# Designing a minibinder for an Acidithiobacillus universal stress family protein

The target is a universal stress family protein from Acidithiobacillus.

Target sequence: MFQKILVAYDGSPSSEVALGQGAELARLGRSELHLFGVIVSTGGMAIGQAAGAEDVLGREGNAIRSSLDAVAGTLHAEGLRVVTQTAEGSPAEEIARYALQTGADLLVIGHIPHFSLGHWLQGSVAKALLRELPCSILVAKER

Starting binder sequence: MIIIQYIEVGDDEIKIIVNYDLSKKSGKKISKENLKFLIEFLKKEYPDKKIKSNVKDLEKYLN

Computed backbone of the complex, before any changes:
């Protein structure tokens, strides 16, 4: 059975499917469940006007944390061991970093716009993950 | 070589890429039992989707 399941969450419909499937897999296997929220950086758009960019990222981060806290509360009430964490950055890199840090053996992610396995595998963090931490990756899909 | 098992749920199919590290020094392994468990879970979730893989006979590989 999987020991540590990491779910990448951003509130999108496909990440809700990933969350549901990650939670069910954790129930079945009695796995530790990690809910990981990634707050996407909007670099380059707010050159010299960082205050506006920081305000948007602050509101997005609060919304993601609030959603993770609510979901974690529900899953704790169901008897699951759940850990929540957030990070700001590139989704592919931050997800790989967190998976490496936690030692997750299953990663469940939603369909992320502009994400491709080919592009992710070219990144230095994804290469480090694939060398150091053998894991399975499930890309969930909204119906 | 790179060690990853990648499973992507698509519209009509579930795509499974089984990769395997040719280096035997690290002892890095992905559990066949865990992959089999995940595939059976997905078959229940998506009974109408067919399984496609880079492994010619996936069930034989897992057993």
């Amino acid at each position: 059975m999987f020991q540590k399941i990491l779910v990448a969450y951003d509130g999108s419909p496909s990440s809700e499917v990933a969350l549901g499937q990650g939670a069910e897999l954790a129930r079945l296997g009695r796995s530790e469940l990690h809910l990981f929220g990634v707050i996407v950086s909007t670099g380059g758009m707010a050159i010299g006007q960082a205050a506006g960019a920081e305000d948007v990222l602050g509101r997005e981060g609060n919304a993601i944390r609030s959603s993770l806290d609510a979901v974690a509360g529900t899953l704790h009430a169901e008897g699951l061991r759940v850990v929540t964490q957030t990070a700001e950055g590139s989704p592919a890199e931050e997800i790989a970093r967190y998976a490496l840090q936690t030692g997750a053996d299953l990663l469940v992610i939603g369909h992320i716009p502009h994400f491709s396995l080919g592009h992710w595998l070219q990144g230095s963090v994804a290469k480090a993950l694939l060398r150091e931490l053998p894991c399975s990756i499930l890309v969930a899909k909204e119906r | 070589m790179i060690i990853i098992q990648y499973i992507e749920v698509g519209d009509d199919e579930i795509k499974i890429i089984v990769n395997y590290d040719l280096s035997k020094k690290s002892g890095k392994k992905i559990s066949k039992e865990n992959l089999k468990f995940l595939i059976e879970f997905l078959k229940k979730e998506y009974p109408d989707k067919k399984i496609k893989s880079n492994v010619k006979d996936l069930e034989k590989y897992l057993n």

All structures and outcomes here are computed predictions, not measurements.

## Trial 1: Y6->A + E45->Q

Y6, on the binder's first strand, rests against the target's L117, I137 and V139. E45, on the binder's first helix, makes a backbone hydrogen bond to target R143.

The variant ranks lower, so the starting design remains the running best. The binder shifts, A6 reaches only L117, and Q45 just grazes target Q21. Losing the aromatic ring probably leaves hydrophobic surface uncovered, though this trial cannot separate the two substitutions.

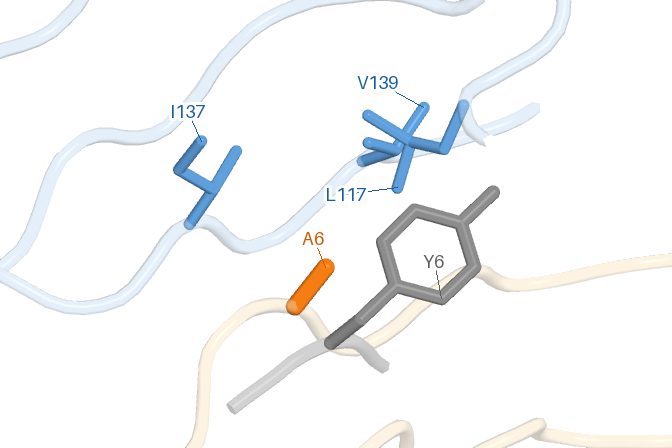
Y6->A beside target L117, I137 and V139, with the old side chain gray, the new one orange and target residues blue. In every panel, a dashed line is a polar contact in that particular model; the text goes by what most predictions agree on, which may be fewer bonds.

## Trial 2: I7->T + K28->E + L42->I

Binder I7 pairs its backbone with target I137 and V139, as neighboring strands do in a sheet. Both I7 and the helix residue L42 touch target L138, while K28, in a binder loop, lies against target E132 and P134.

This combination ranks far lower. The binder moves, T7 and E28 lose regular contact, and I42 only brushes L138. A polar threonine may weaken the hydrophobic support for the strand pairing, and E28 may be repelled by E132.

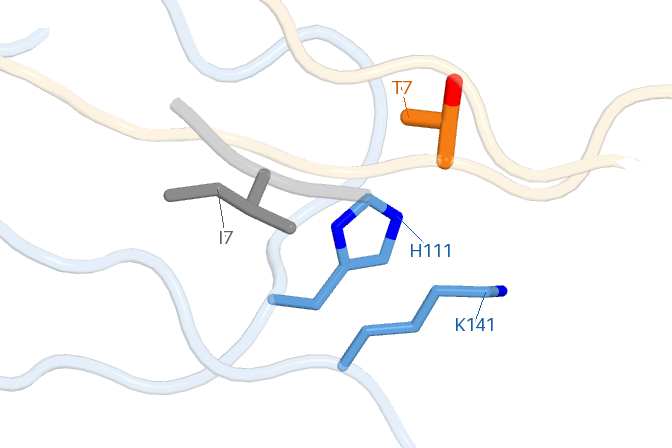
I7->T with target H111 and K141, the old binder overlaid on the new pose.

## Trial 3: I2->P + Q5->K + I39->V

In the binder's opening loop, I2 touches target L130. Strand residue Q5 pairs with the backbone of target C135 and I137 and hydrogen-bonds to S136. I39, in the helix, has no lasting target contact.

The result ranks higher and becomes the running best. P2 settles against target P134 and C135, K5 keeps only the I137 pairing, and V39 stays off the interface. Binder I4 gains a backbone hydrogen bond to S136, and binder L38 reaches target L106. Proline may stiffen the loop in a useful shape, but the credit belongs to the set.

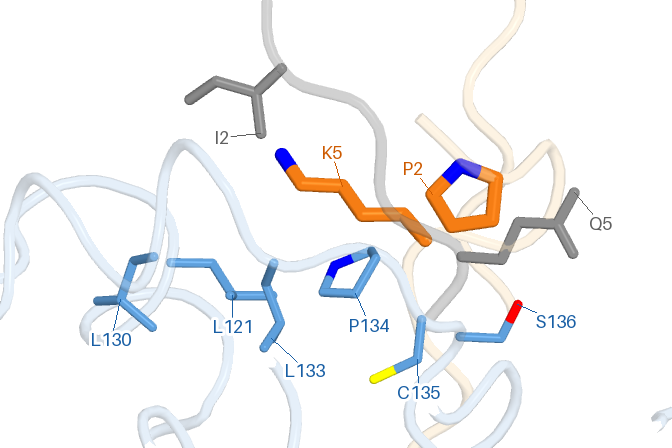
Q5->K and I2->P near target L130, P134, C135 and S136.

## Trial 4: Y6->G + I7->V + E8->M

Along the binder's first strand, Y6 contacts target L117, L121 and I137, I7 covers target L138, and E8 meets target H111 and V139.

Together the substitutions rank lower. V7 preserves the backbone pairing and the L138 contact, but M8 retains only V139 and G6 hardly reaches I137. Glycine is a plausible culprit, since it removes the ring and makes a strand more flexible.

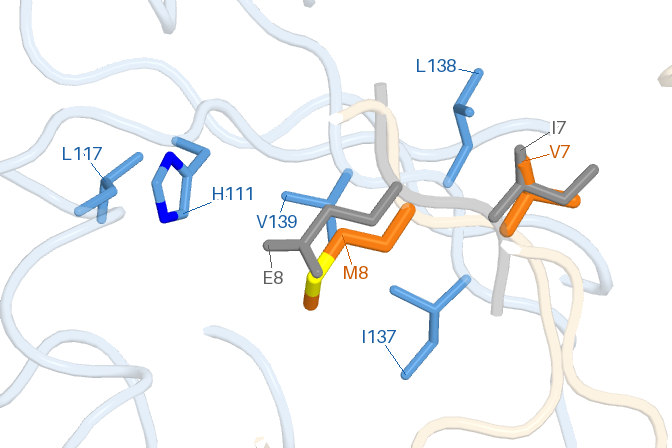
I7->V and E8->M with target H111, L117, I137, L138 and V139.

## Trial 5: D11->K + F37->Y

Binder loop residue D11 forms a salt bridge with target K141. On the binder helix, F37 nestles among the target's M1, F2, L25 and L28.

The pair ranks far lower than the running best. K11 scarcely meets K141, and Y37 holds on to M1 alone. Either change could be costly: one puts like charges together, and the other brings a hydroxyl to a hydrophobic patch.

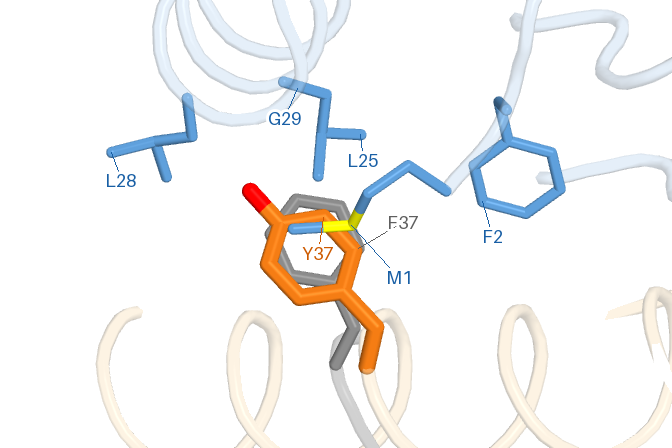
F37->Y beside target M1, F2, L25 and L28.

## Trial 6: Y6->A

This time binder Y6, which lies against target L117, L121 and I137, is shortened on its own.

Alanine ranks lower. It keeps only L117, and new contacts from binder E8 to L117 and binder I30 to target F2 do not compensate. The tyrosine's bulk appears useful for covering this hydrophobic surface.

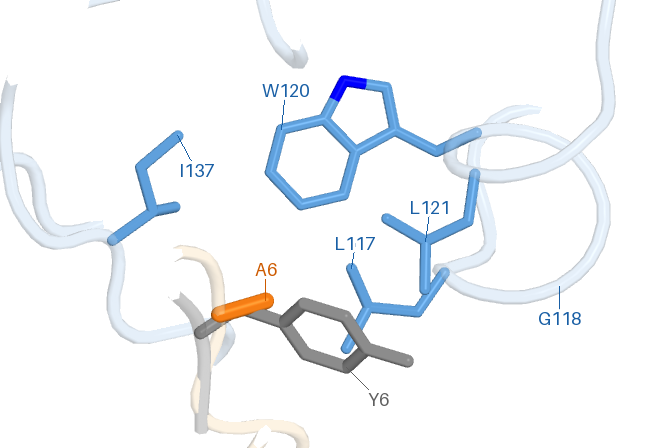
Y6->A with target L117, W120, L121 and I137.

## Trial 7: E8->A + G10->N + F41->L

Binder E8 touches target H111 and V139, and G10, in the following loop, skims target K141. Binder F41 spreads across Q21, E24, L25 and L28 on a target helix.

The design ranks far lower, and the binder can no longer be placed reliably, so there are no new contacts to read. Shrinking side chains on both the strand and the helix may remove too much of the interface at once.

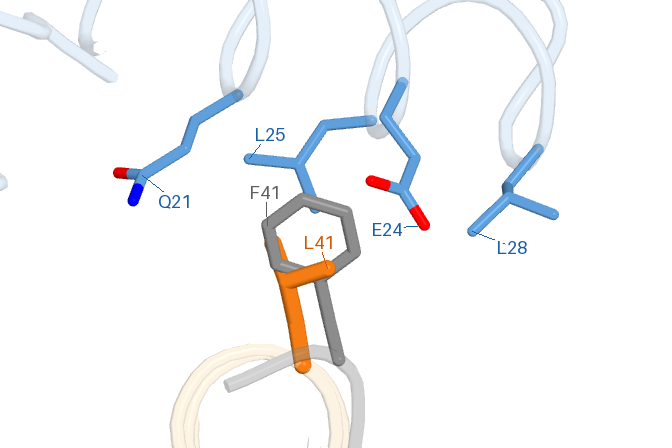
F41->L with target Q21, E24, L25 and L28.

## Trial 8: M1->I

The binder's first residue, M1, makes only glancing contact with target L133.

With isoleucine there, the design ranks lower. I1 has no consistent partner on the target, and so small a change in contacts does not explain the result.

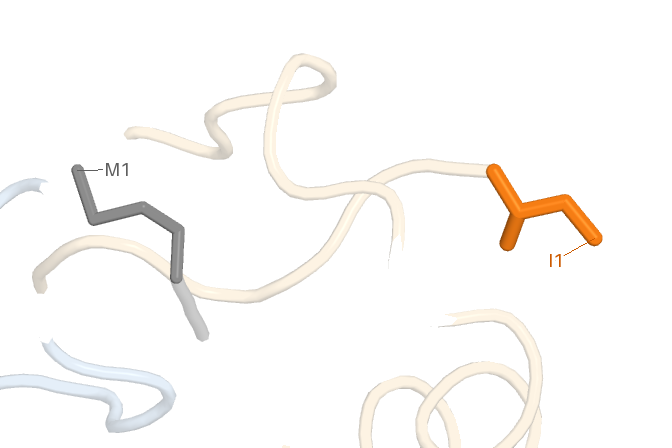
M1->I, with the old binder overlaid on the new pose and no target residue near enough to draw.

## Trial 9: L38->V + F41->L

Both positions are on the binder helix. L38 sits against target F2, L25 and L106, and F41 against target Q21, E24, L25 and L28.

The smaller pair ranks far lower. The binder shifts, leaving V38 with only F2 and L41 with only L25. Both replacements are still hydrophobic, which suggests that this face also needs size and reach.

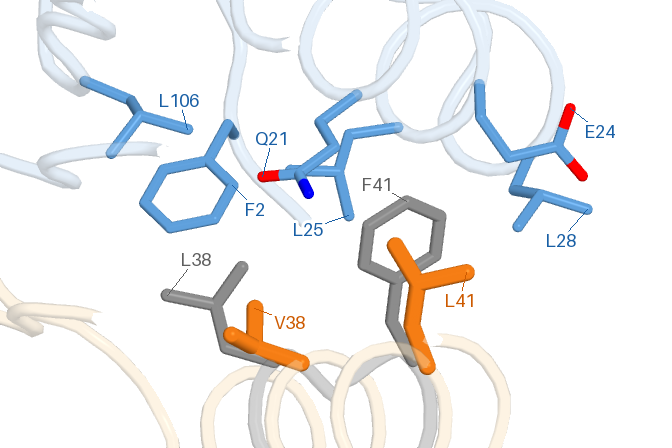
F41->L and L38->V among target F2, Q21, E24, L25, L28 and L106.

## Trial 10: I4->T + I7->N + F37->R

Binder I4 lies against target S136, I7 covers target L138, and F37 occupies the patch formed by target M1, F2, L25 and L28.

This variant ranks far lower, with no dependable placement on the target. Polar or charged groups are probably expensive to bury where hydrophobic ones sat, although no single substitution can be blamed.

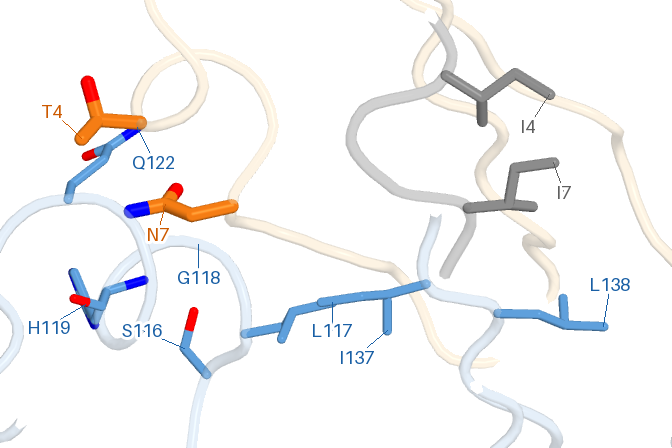
I7->N and I4->T near target L117, I137 and L138, the variant overlaid on the earlier design's pose.

## Trial 11: F37->V

Here the only change is to binder F37, the ring that contacts target M1, F2, L25 and L28.

Valine ranks lower. It loses hold of the patch, and neighboring L38 lets go of target L25 and L106, even as binder K5 gains hydrogen bonds to the backbone of target L130 and R131. Since tyrosine also lost most of these contacts, the patch seems to suit a side chain that is both large and nonpolar.

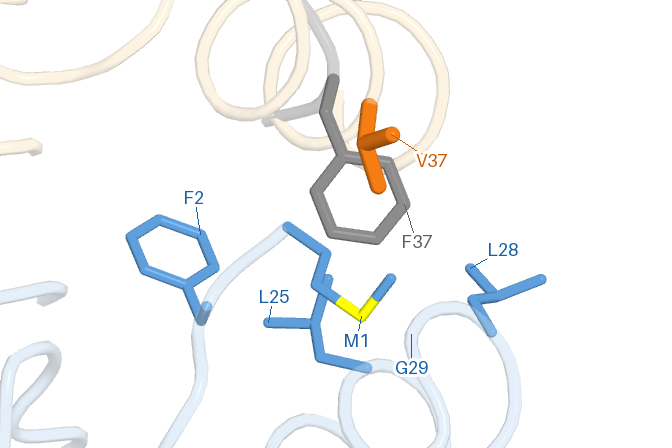
F37->V beside target M1, F2, L25 and L28.

## Trial 12: L42->Y

Binder L42 reaches from the helix to target L138, which binder I7 also touches.

Tyrosine ranks far lower, and the prediction settles on no trustworthy arrangement of the complex. A likely reason is that a bulky ring does not fit where the binder's helix and strand meet the target.

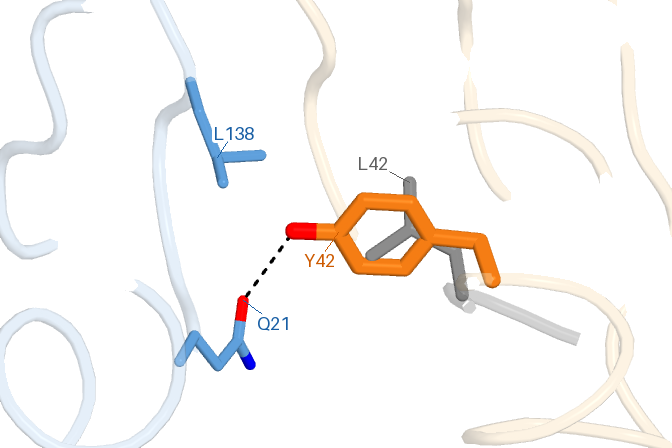
L42->Y with target Q21 and L138.

## Trial 13: E45->Q

In the running best, binder E45 sits at the rim of the interface, lightly brushing target Q21 and R143.

Glutamine ranks higher and is carried forward. Its contacts are just as faint, so they do not explain the gain, though removing a charge may suit the local electrostatics. In hindsight, Y6->A looks like the cause of the drop in trial 1.

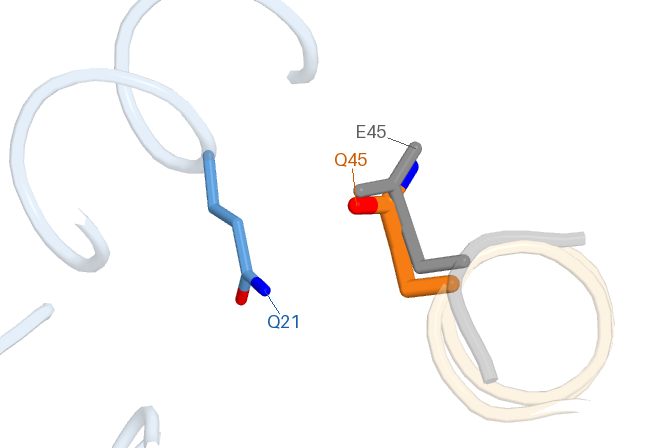
E45->Q beside target Q21.

## Trial 14: P47->K

P47 lies in the loop after the binder helix and makes no sustained contact with the target.

The substitution ranks far lower. K47 does not engage the target either, but distant contacts change: binder P2 leaves target P134 and C135, while binder K5 bonds to the backbone of target R131 and L133. Proline may help hold the binder's shape, an effect that local contacts would not show.

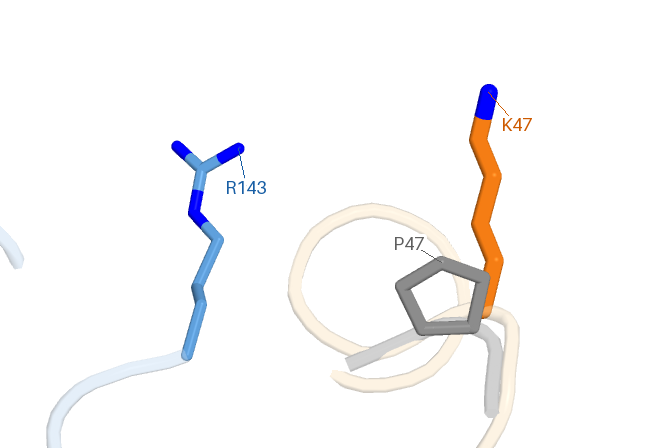
P47->K near target R143.

## Trial 15: Y6->A

This substitution returns in a binder that now carries Q45, where Y6 rests only on target I137.

Once again it ranks lower. A6 touches target L117 instead, and binder Y46 loses contact with target K141. The repeat supports the idea that alanine is too short to cover I137.

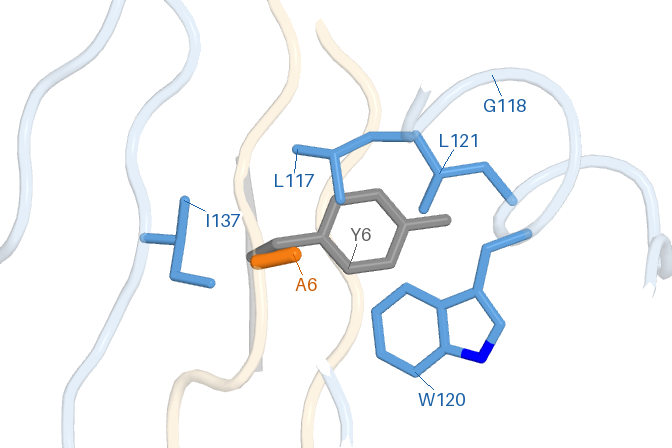
Y6->A near target L117, W120, L121 and I137.

## Trial 16: Y6->A + E8->L + S53->V

Binder Y6 contacts target I137, and E8 contacts target V139. S53, on the binder's third strand, is off the interface.

The trio ranks lower. L8 touches target L117 as well as V139, but A6 only skims target L130 and I137, and binder L38 loses target L25 and L106. Extra hydrophobic contact at position 8 apparently cannot offset the other changes.

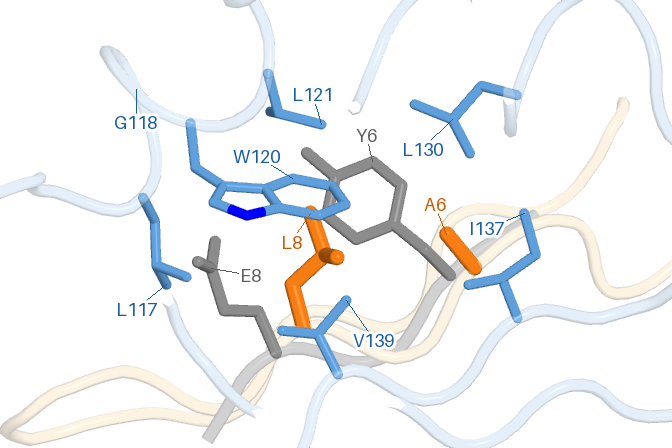
E8->L and Y6->A with target L117, L130, I137 and V139.

## Trial 17: L42->W

Binder L42, still resting on target L138, is exchanged for the largest aromatic side chain.

Tryptophan ranks far lower. It maintains the L138 contact, but binder V9, L38 and F41 lose target K141, L106 and Q21, respectively. Taken with the tyrosine result, this points to a tight space where extra bulk pushes neighboring contacts apart.

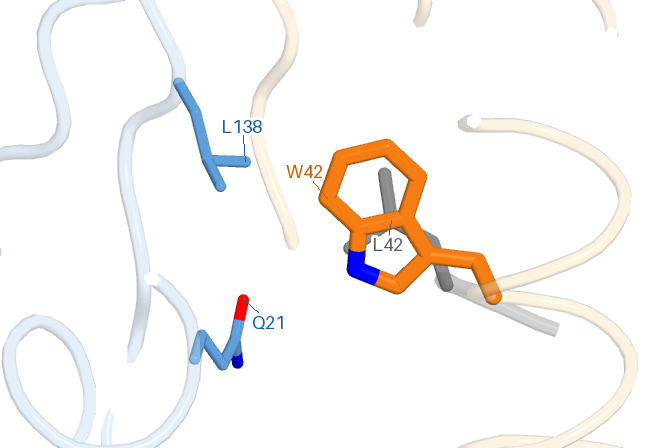
L42->W with target Q21 and L138.

## Trial 18: M1->P + K44->R

Neither M1, at the binder's tip, nor K44, on its helix, has a regular target partner in the running best.

The pair ranks higher, and both substitutions are kept. P1 remains free of the target, R44 grazes target L28, and binder E33 now touches the target's M1 and hydrogen-bonds to its backbone. That added contact may help, but it is unclear which substitution brings it about.

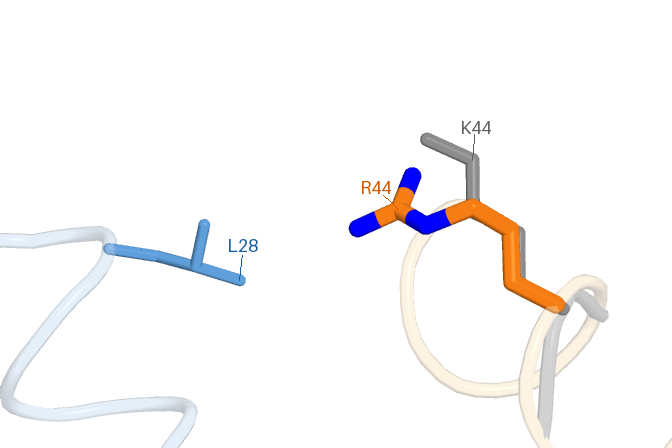
K44->R beside target L28.

## Trial 19: I3->L + N34->D + L35->F

On the binder helix, N34 lies against target M1 and F2 and hydrogen-bonds to their backbone. Its neighbor L35 and the binder loop residue I3 have no persistent target contacts.

The variant ranks lower and is set aside. D34 keeps M1 but loses F2, binder E33 also releases M1, and L3 and F35 stay off the target. Aspartate lacks asparagine's hydrogen-bond donor and adds a negative charge beside E33, either of which could contribute.

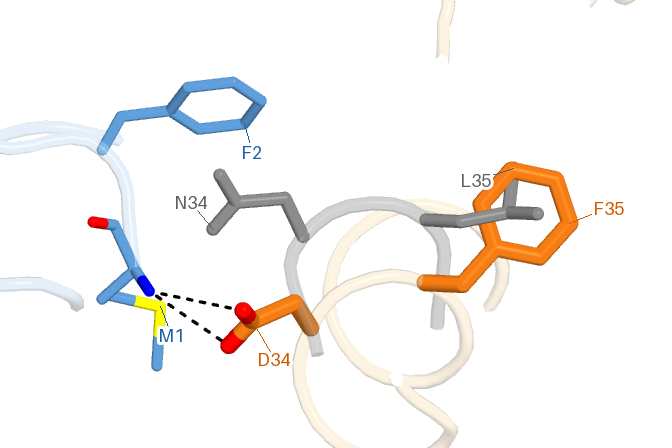
N34->D and L35->F near target M1 and F2.

## The final design

The best design overall comes from trial 18 and ranks far higher than the start. It carries M1->P + I2->P + Q5->K + I39->V + K44->R + E45->Q.

Final binder sequence: PPIIKYIEVGDDEIKIIVNYDLSKKSGKKISKENLKFLVEFLKRQYPDKKIKSNVKDLEKYLN

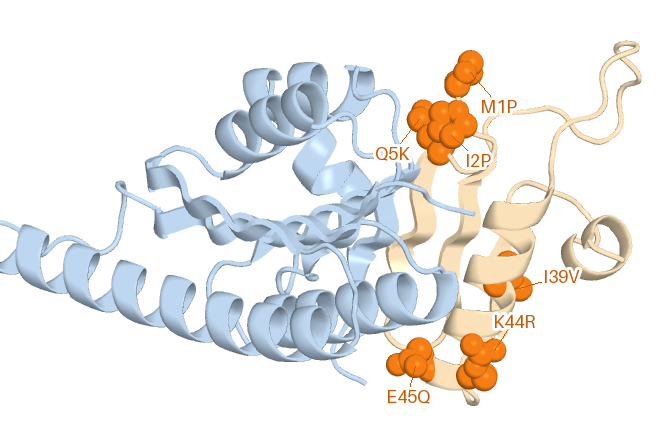
The final complex, with the target pale blue, the binder pale orange and side chains that differ from the start as orange spheres.

## What this target wants from a binder

The predictions favor a strand paired with the target's own. In the confidently modelled final interface, binder K5, I7 and V9 bond backbone to backbone with target I137 and V139. Position 7 suits a hydrophobic side chain over target L138, and position 6 a large one such as tyrosine against target L117 and I137.

They also favor a helix with a well-fitted hydrophobic face: phenylalanines at 37 and 41 and leucine at 38, covering the target around F2, L25 and L28, plus leucine at 42 against L138. Polar contacts frame this core, with binder E33 and N34 at the target's N-terminus, binder D11 at target K141, and binder Y46 at target Q21.

Designs rank lower when they shrink the core side chains or make them polar, put a large ring at 42, or replace binder P47 with lysine. Reversing D11's charge or making N34 acidic also looks risky, though neither is tested alone. The predicted gains come from substitutions around the edges that leave the hydrophobic core in place.